Nanobody mutations on the surface of ribonuclease VapC

The surface of ribonuclease VapC that this nanobody covers is mostly helical. Leucine, valine and isoleucine side chains lie among acidic and other polar residues, and a short loop offers backbone groups for hydrogen bonding. Nothing here has been tested at the bench: all structures and effects on binding are model predictions.

The target sequence is: MILDTSFLIDTLRGEETVEEAVRTVDERGTAQVSSITVMELWEGIHLADSSDHERTVVENLLTDVRELPFDRECATTAGAINATLQRDGAPIEDANVMIAATALVHDVPIVTNNVAHFDRIDDLEILTY

The starting nanobody is: EVQLVESGGGVVQPGGSLRLSCAASGFTVSYSTMEWVRQAPGKGPEWVSSIMVLTGRPLYADSVKGRFTISRDNSKNTLYLQMNSLRPEDTALYYCARGLPSDLFDSEYGFVYSSQGTLVTVSS

A model of the two together, with the target as the first chain:
């Protein structure tokens, strides 16, 4: 499964609403993240002027989960998705398109609470929480 | 209702050992990031140790690394802190917590700890 950025943030916050989804991720096997999520978490650390503790926590989380790189196949897939969404008048943020493309290339579901945006993408399996 | 109950504190001599327990109810310890935080007299809260959700990796503050061990027992829904080679500067009220103690991405703290904690006093 690929975990979106907001799921990871909610998990780090200790939000009760994520517990069942965390259980499902644990039961189904490998927790994975896109390189785009790595970028977004690191951006948040820098914008928040995060403490050494917070940086250490995020670094260890990112080191221990499997990262799926955003390679050329992901990029060409993201371009195709984005063009289709623009033609349909239903654009979503580029970061979400890139995460979805990574999920499609690797044939894995996405764990997200942003169903409204990801639902616009054909063949994407969504596990919501 | 989420509850965390700490126990195992006491008075020990320098070089001694204690094991703290944190019994959790209302959520599953193994599916949460869990932390130990301490507050010495006249000081603010200090992070001690974490055990990460998803990875299960233990993390330690430099001041306790090599002396303290965080663990959990999922069958008892309980978090532990084994404290060895205790020093006078470890004297504090110890709390367990769910989530990070700070505002990552300008969000509310998900930090939950008991109102009492467990007192550790290291003195000769």
């Amino acid at each position: 499964m690929i975990l979106d950025t907001s799921f990871l943030i909610d998990t780090l916050r200790g939000e009760e609403t994520v517990e069942e989804a965390v259980r499902t991720v644990d039961e189904r096997g490998t927790a994975q993240v896109s390189s785009i999520t790595v970028m977004e978490l690191w951006e948040g650390i820098h914008l928040a002027d995060s403490s050494d503790h917070e940086r250490t926590v995020v670094e260890n989380l990112l080191t221990d989960v499997r990262e799926l790189p955003f390679d050329r196949e992901c990029a060409t897939t993201a371009g195709a998705i984005n063009a289709t969404l623009q033609r349909d008048g239903a654009p979503i943020e580029d970061a979400n398109v890139m995460i979805a493309a990574t999920a499609l290339v690797h044939d894995v579901p996405i764990v997200t609470n942003n169903v409204a945006h990801f639902d616009r993408i054909d063949d994407l399996e969504i596990l919501t929480y | 209702e989420v509850q965390l109950v700490e126990s195992g504190g006491g008075v020990v001599q320098p070089g001694g050992s204690l094991r703290l327990s944190c019994a959790a109810s209302g959520f599953t310890v193994s599916y949460s990031t869990m932390e130990w935080v301490r507050q010495a007299p006249g000081k603010g809260p200090e992070w001690v140790s974490s055990i990460m959700v998803l990875t299960g990796r233990p993390l330690y503050a430099d001041s306790v690394k090599g002396r303290f061990t965080i663990s959990r027992d999922n069958s008892k829904n309980t978090l532990y802190l084994q404290m060895n080679s205790l020093r006078p500067e470890d004297t504090a009220l110890y709390y367990c917590a769910r989530g990070l103690p700070s505002d990552l991405f300008d969000s509310e703290y998900g930090f939950v700890y008991s109102s009492q904690g467990t007192l550790v006093t290291v003195s000769s």

Residues are numbered sequentially along each chain, with no antibody scheme. Each step makes a mutation in the parent, meaning the best binder so far.

Does S30K make the binder stick better? Yes, predicted binding improves. The binder's serine has no steady partner, whereas lysine forms a salt bridge with D26 on a target helix. Its extra reach and positive charge probably account for the gain, and S30K is carried forward.

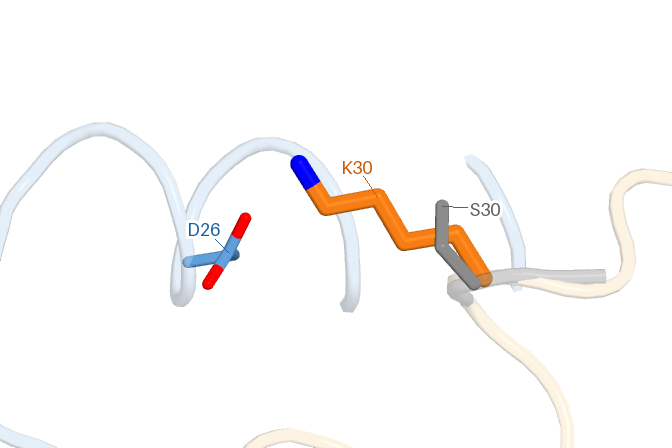
S30K beside target D26, with the old side chain in gray, the new one in orange and target residues in blue. Each close-up shows one of several predicted models, with close polar atoms joined by dashes; the discussion ignores those that don't recur across predictions.

Can I order S102I without losing binding? Yes, binding is expected to hold steady. Serine only grazes target E54, while isoleucine rests against it and makes a backbone hydrogen bond to target R13. Losses elsewhere, including the hydrogen bond from binder E35 to target H53, may cancel the benefit. The parent stays.

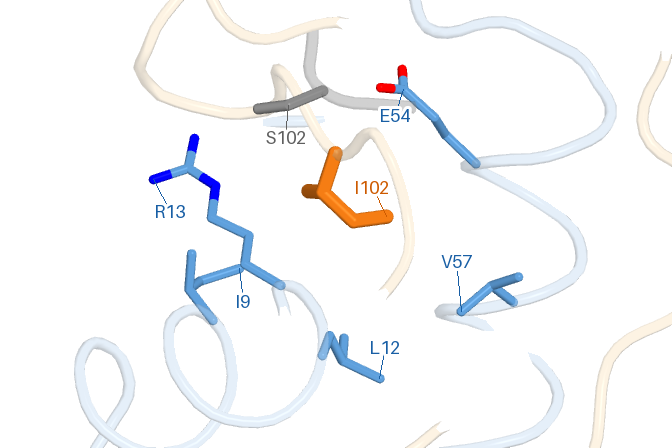
S102I with target I9, L12, R13, E54 and V57.

Is the D106E version a better binder than the parent? No, they are predicted to be on par. Aspartate just brushes target R13, and the longer glutamate finds no lasting contact. Neither acid seems to contribute much, and D106 remains.

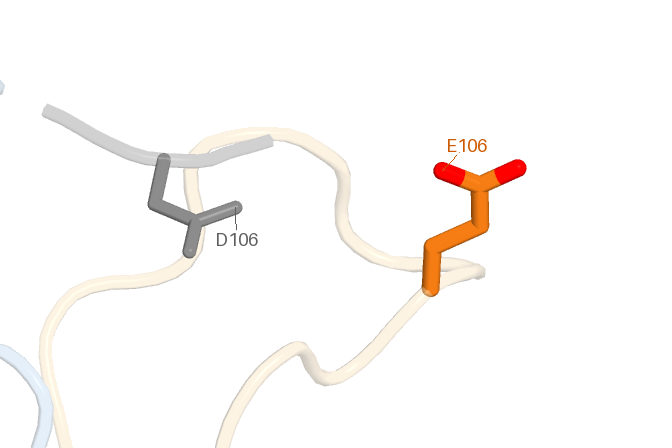
D106E, with the old binder laid onto the new pose.

Does Y31E tighten binding? No, predicted binding is far worse. The tyrosine lies against E19, V22, R23 and D26 along a target helix, and with glutamate the binder cannot be placed reliably. Trading a broad ring for a negative charge among acidic neighbors is a plausible cause.

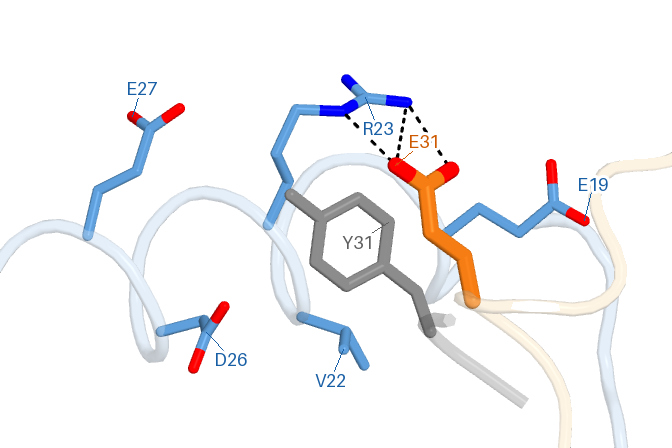
Y31E with target E19, V22, R23, D26 and E27.

Is Y31K safe to order? No, binding is expected to drop sharply, and again the pose is uncertain. Lysine might seem suited to the target's nearby acids, but both charges fare badly here. That suggests the tyrosine's packing along the helix is what matters, and the parent keeps Y31.

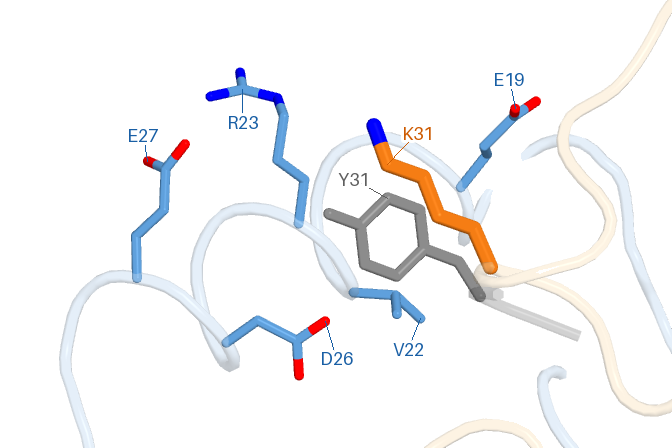
Y31K with target E19, V22, R23, D26 and E27.

Does the L59T version beat the parent? No, the model puts them level. Leucine sits against target V57 and N60, and threonine replaces that packing with a hydrogen bond to N60, while binder R57 loses its own bond to that residue. The exchange appears roughly even and is not kept.

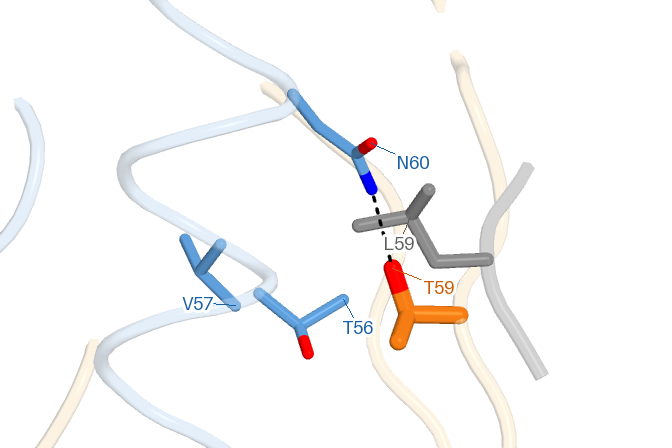
L59T with target T56, V57 and N60.

Does V53Y improve the binder's grip? No, the prediction is much worse. Valine nestles against target T11, while the tyrosine version has no dependable pose. A large ring probably cannot fit the space that suits a small branched side chain, and V53 stays.

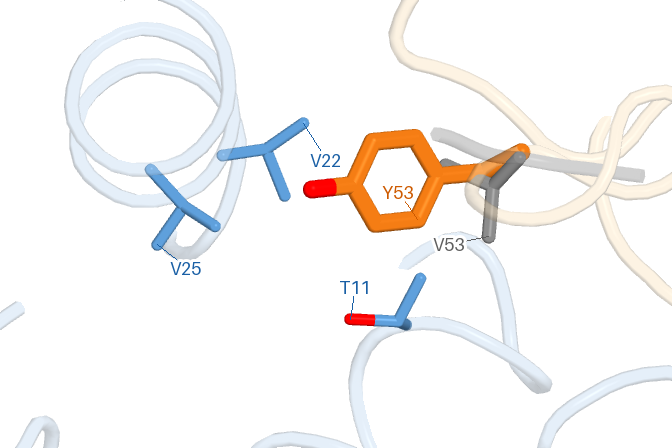
V53Y with target T11, V22 and V25.

Can I order R98K without giving up binding? Yes, binding is predicted to improve. Arginine makes a hydrogen bond to the backbone of target G14 and a salt bridge with target E16. Lysine keeps the hydrogen bond and packs against G14, but lacks the salt bridge. Its slimmer tip may fit this loop better. R98K joins S30K in the parent.

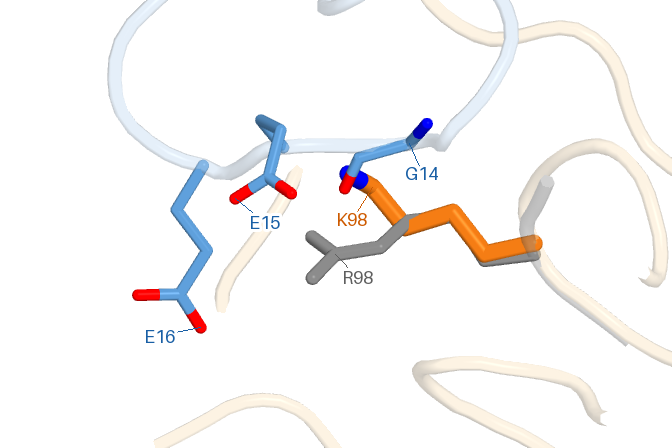
R98K with target G14, E15 and E16.

Is the L100Y version better than this parent? No, it is predicted to be a poorer binder. Leucine packs against target L12, H53 and V57. Tyrosine preserves the backbone hydrogen bond to L12 but stops packing there, and gains packing and a hydrogen bond with target E54. Meanwhile, binder E35 and W47 lose their hydrogen bonds to target H53, so the larger ring may unsettle its surroundings. L100 stays.

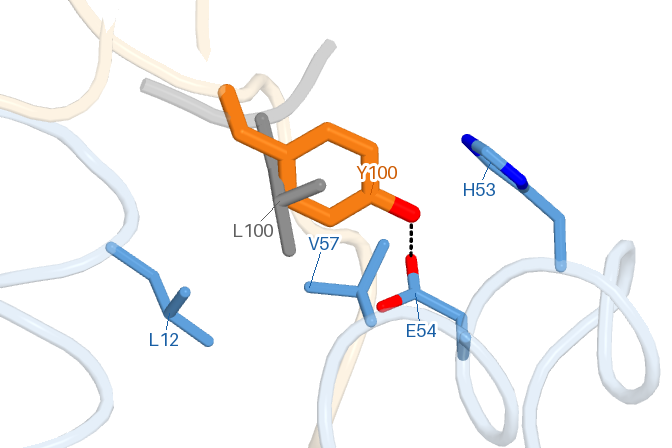
L100Y with target L12, H53, E54 and V57.

Does Y109P help the binder stick? No, computed binding stays roughly where it was. Neither tyrosine nor proline keeps in contact with the target, which may be why such a drastic swap is tolerated. It is not adopted.

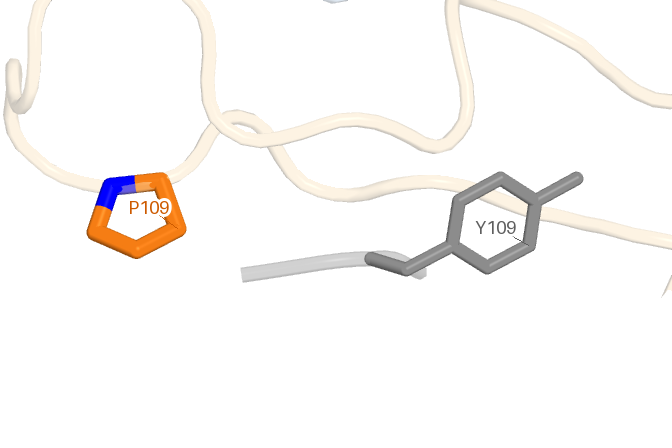
Y109P, with the old binder superimposed on the new pose.

Can I order V112Y and keep the binding I have? No, the model expects a drop. Neither side chain engages the target steadily, so direct contacts do not explain this. The effect may be indirect, since hydrogen bonds from binder W47 to target H53 and from binder R57 to target N60 disappear. The parent is unchanged.

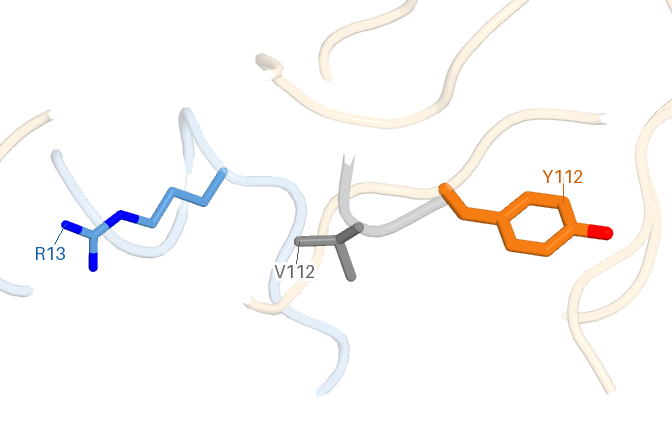
V112Y with target R13.

Does the L54N version outperform the parent? No, it is predicted to be far poorer. Leucine makes only light contact with target V22, V25, D26 and A31, yet with asparagine the model finds no convincing pose. A polar amide may be costly to bury against this partly nonpolar patch. L54 remains.

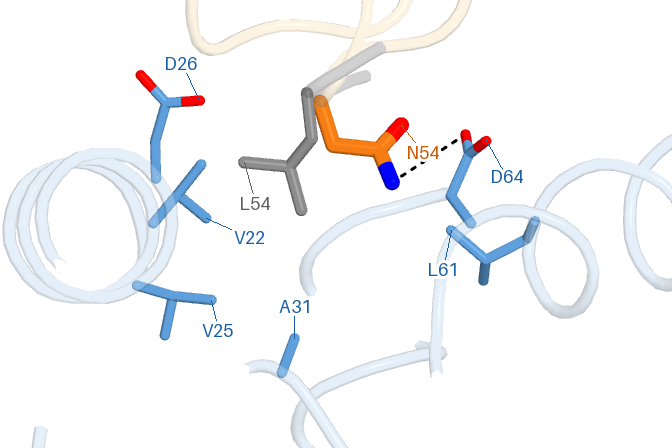
L54N with target V22, V25, D26, A31, L61 and D64.

Does S102I strengthen binding now that the parent carries K98? No, predicted binding again hardly moves. Here serine hydrogen-bonds to target E54 through both backbone and side chain. Isoleucine gives up those bonds, keeps the packing and gains a backbone hydrogen bond to target R13. The trade looks balanced, and S102 stays.

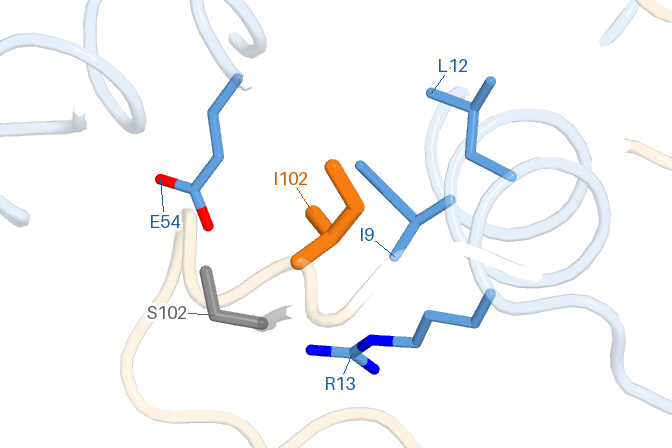
S102I with target I9, L12, R13 and E54.

Is G99A a safe change to order? No, a large loss of binding is predicted. Glycine skims target L12, R13 and G14. Alanine presses on R13, and the backbone hydrogen bond between binder L100 and target L12 disappears. Even a methyl group seems enough to push the backbones apart.

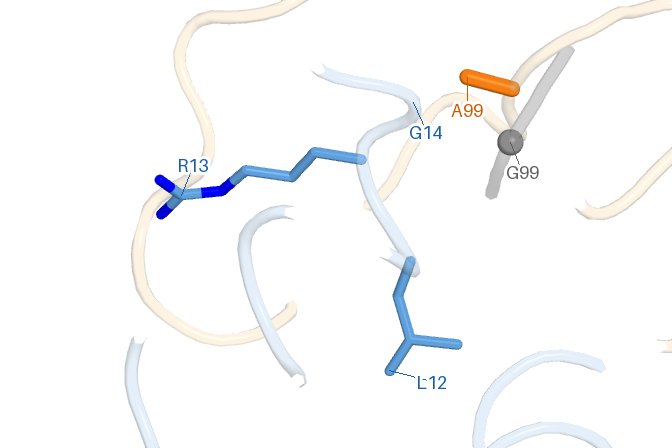
G99A with target L12, R13 and G14.

Is the G99N version a better binder than the parent? No, it is far worse in the model. Asparagine packs against target R13 and G14, but the same backbone bond to target L12 is lost, as is the one from binder T28 to target E19. Both replacements suggest there is no room for a side chain, and glycine is retained.

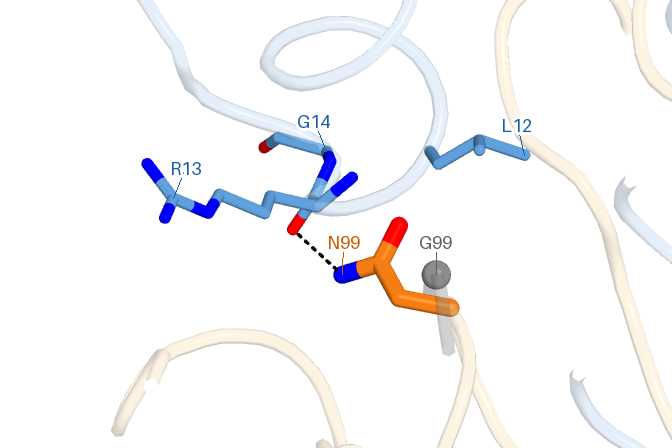
G99N with target L12, R13 and G14.

Does D103Q make the binder hold on better? No, predicted binding falls steeply. Aspartate has no steady target contact, while glutamine packs against target D49, hydrogen-bonds to its backbone and makes a backbone hydrogen bond to target E54. However, binder E35 and W47 lose their bonds to target H53. L100Y loses these too at a smaller cost, so the contacts do not fully explain the size of the drop. D103 stays.

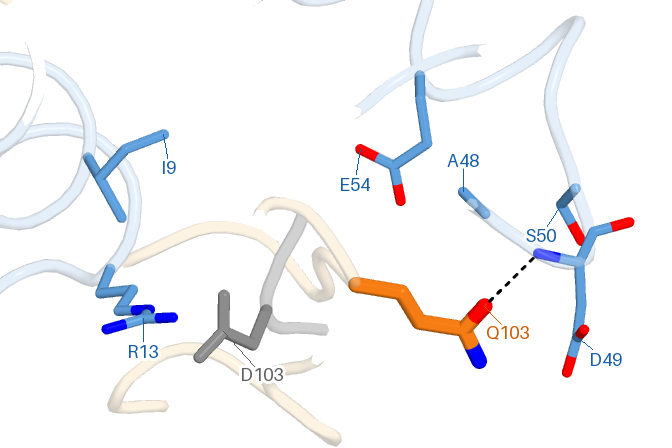
D103Q with target I9, R13, A48, D49, S50 and E54.

Can I order T33F without worrying about binding? Yes, it is expected to improve. Threonine has no lasting contact, whereas phenylalanine reaches target L12 and V57. The ring probably fills a nonpolar gap between helices, enough to outweigh binder D103 now sitting near the like charge of target E54. T33F is kept.

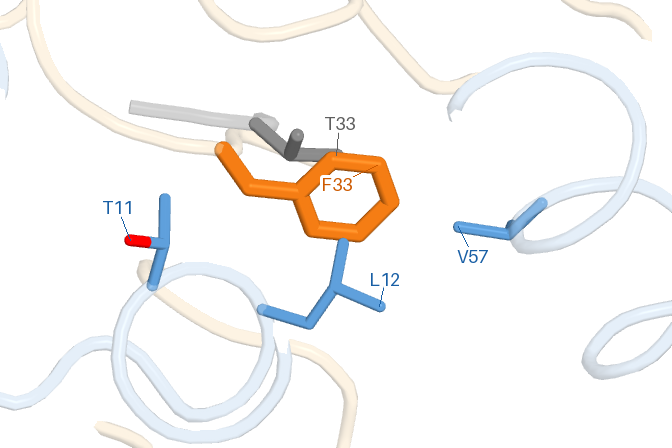
T33F with target T11, L12 and V57.

The best design in the series is S30K/T33F/R98K, which has a confidently modelled interface and is predicted to bind far better than the start. Its sequence is: EVQLVESGGGVVQPGGSLRLSCAASGFTVKYSFMEWVRQAPGKGPEWVSSIMVLTGRPLYADSVKGRFTISRDNSKNTLYLQMNSLRPEDTALYYCAKGLPSDLFDSEYGFVYSSQGTLVTVSS

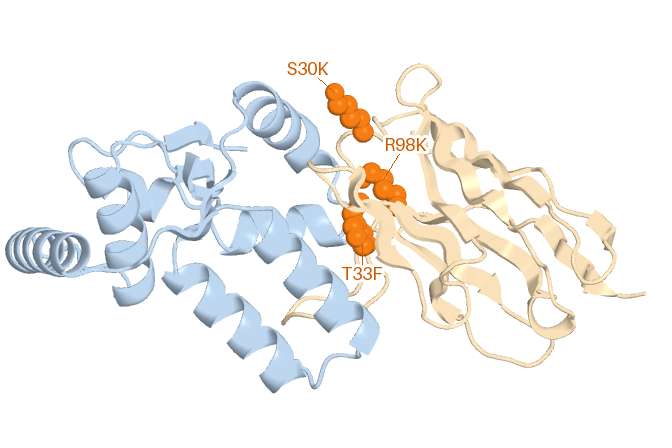
The final complex, with the target in pale blue, the binder in pale orange and the S30K/T33F/R98K side chains as orange spheres.

For this face of VapC, the predictions favor well-fitted packing against the helices. The binder does best with aromatic rings at Y31 and F33, a compact V53, and leucines at positions 54 and 100. They also favor lysine at binder position 30, facing target D26, and at position 98, beside the backbone of target G14. Binder G99 appears to let L100 pair its backbone with target L12. Further support comes from binder E35 and W47 at target H53, binder R57 at target N60 and D64, and binder F105 at target I9, L41 and G44, though none of these positions is varied here.

The substitutions tried at binder positions 59, 102, 106 and 109 make little predicted difference. What the predictions advise against is a charge in place of Y31, tyrosine at positions 53, 100 or 112, asparagine at 54, glutamine at 103, and even a small side chain at 99.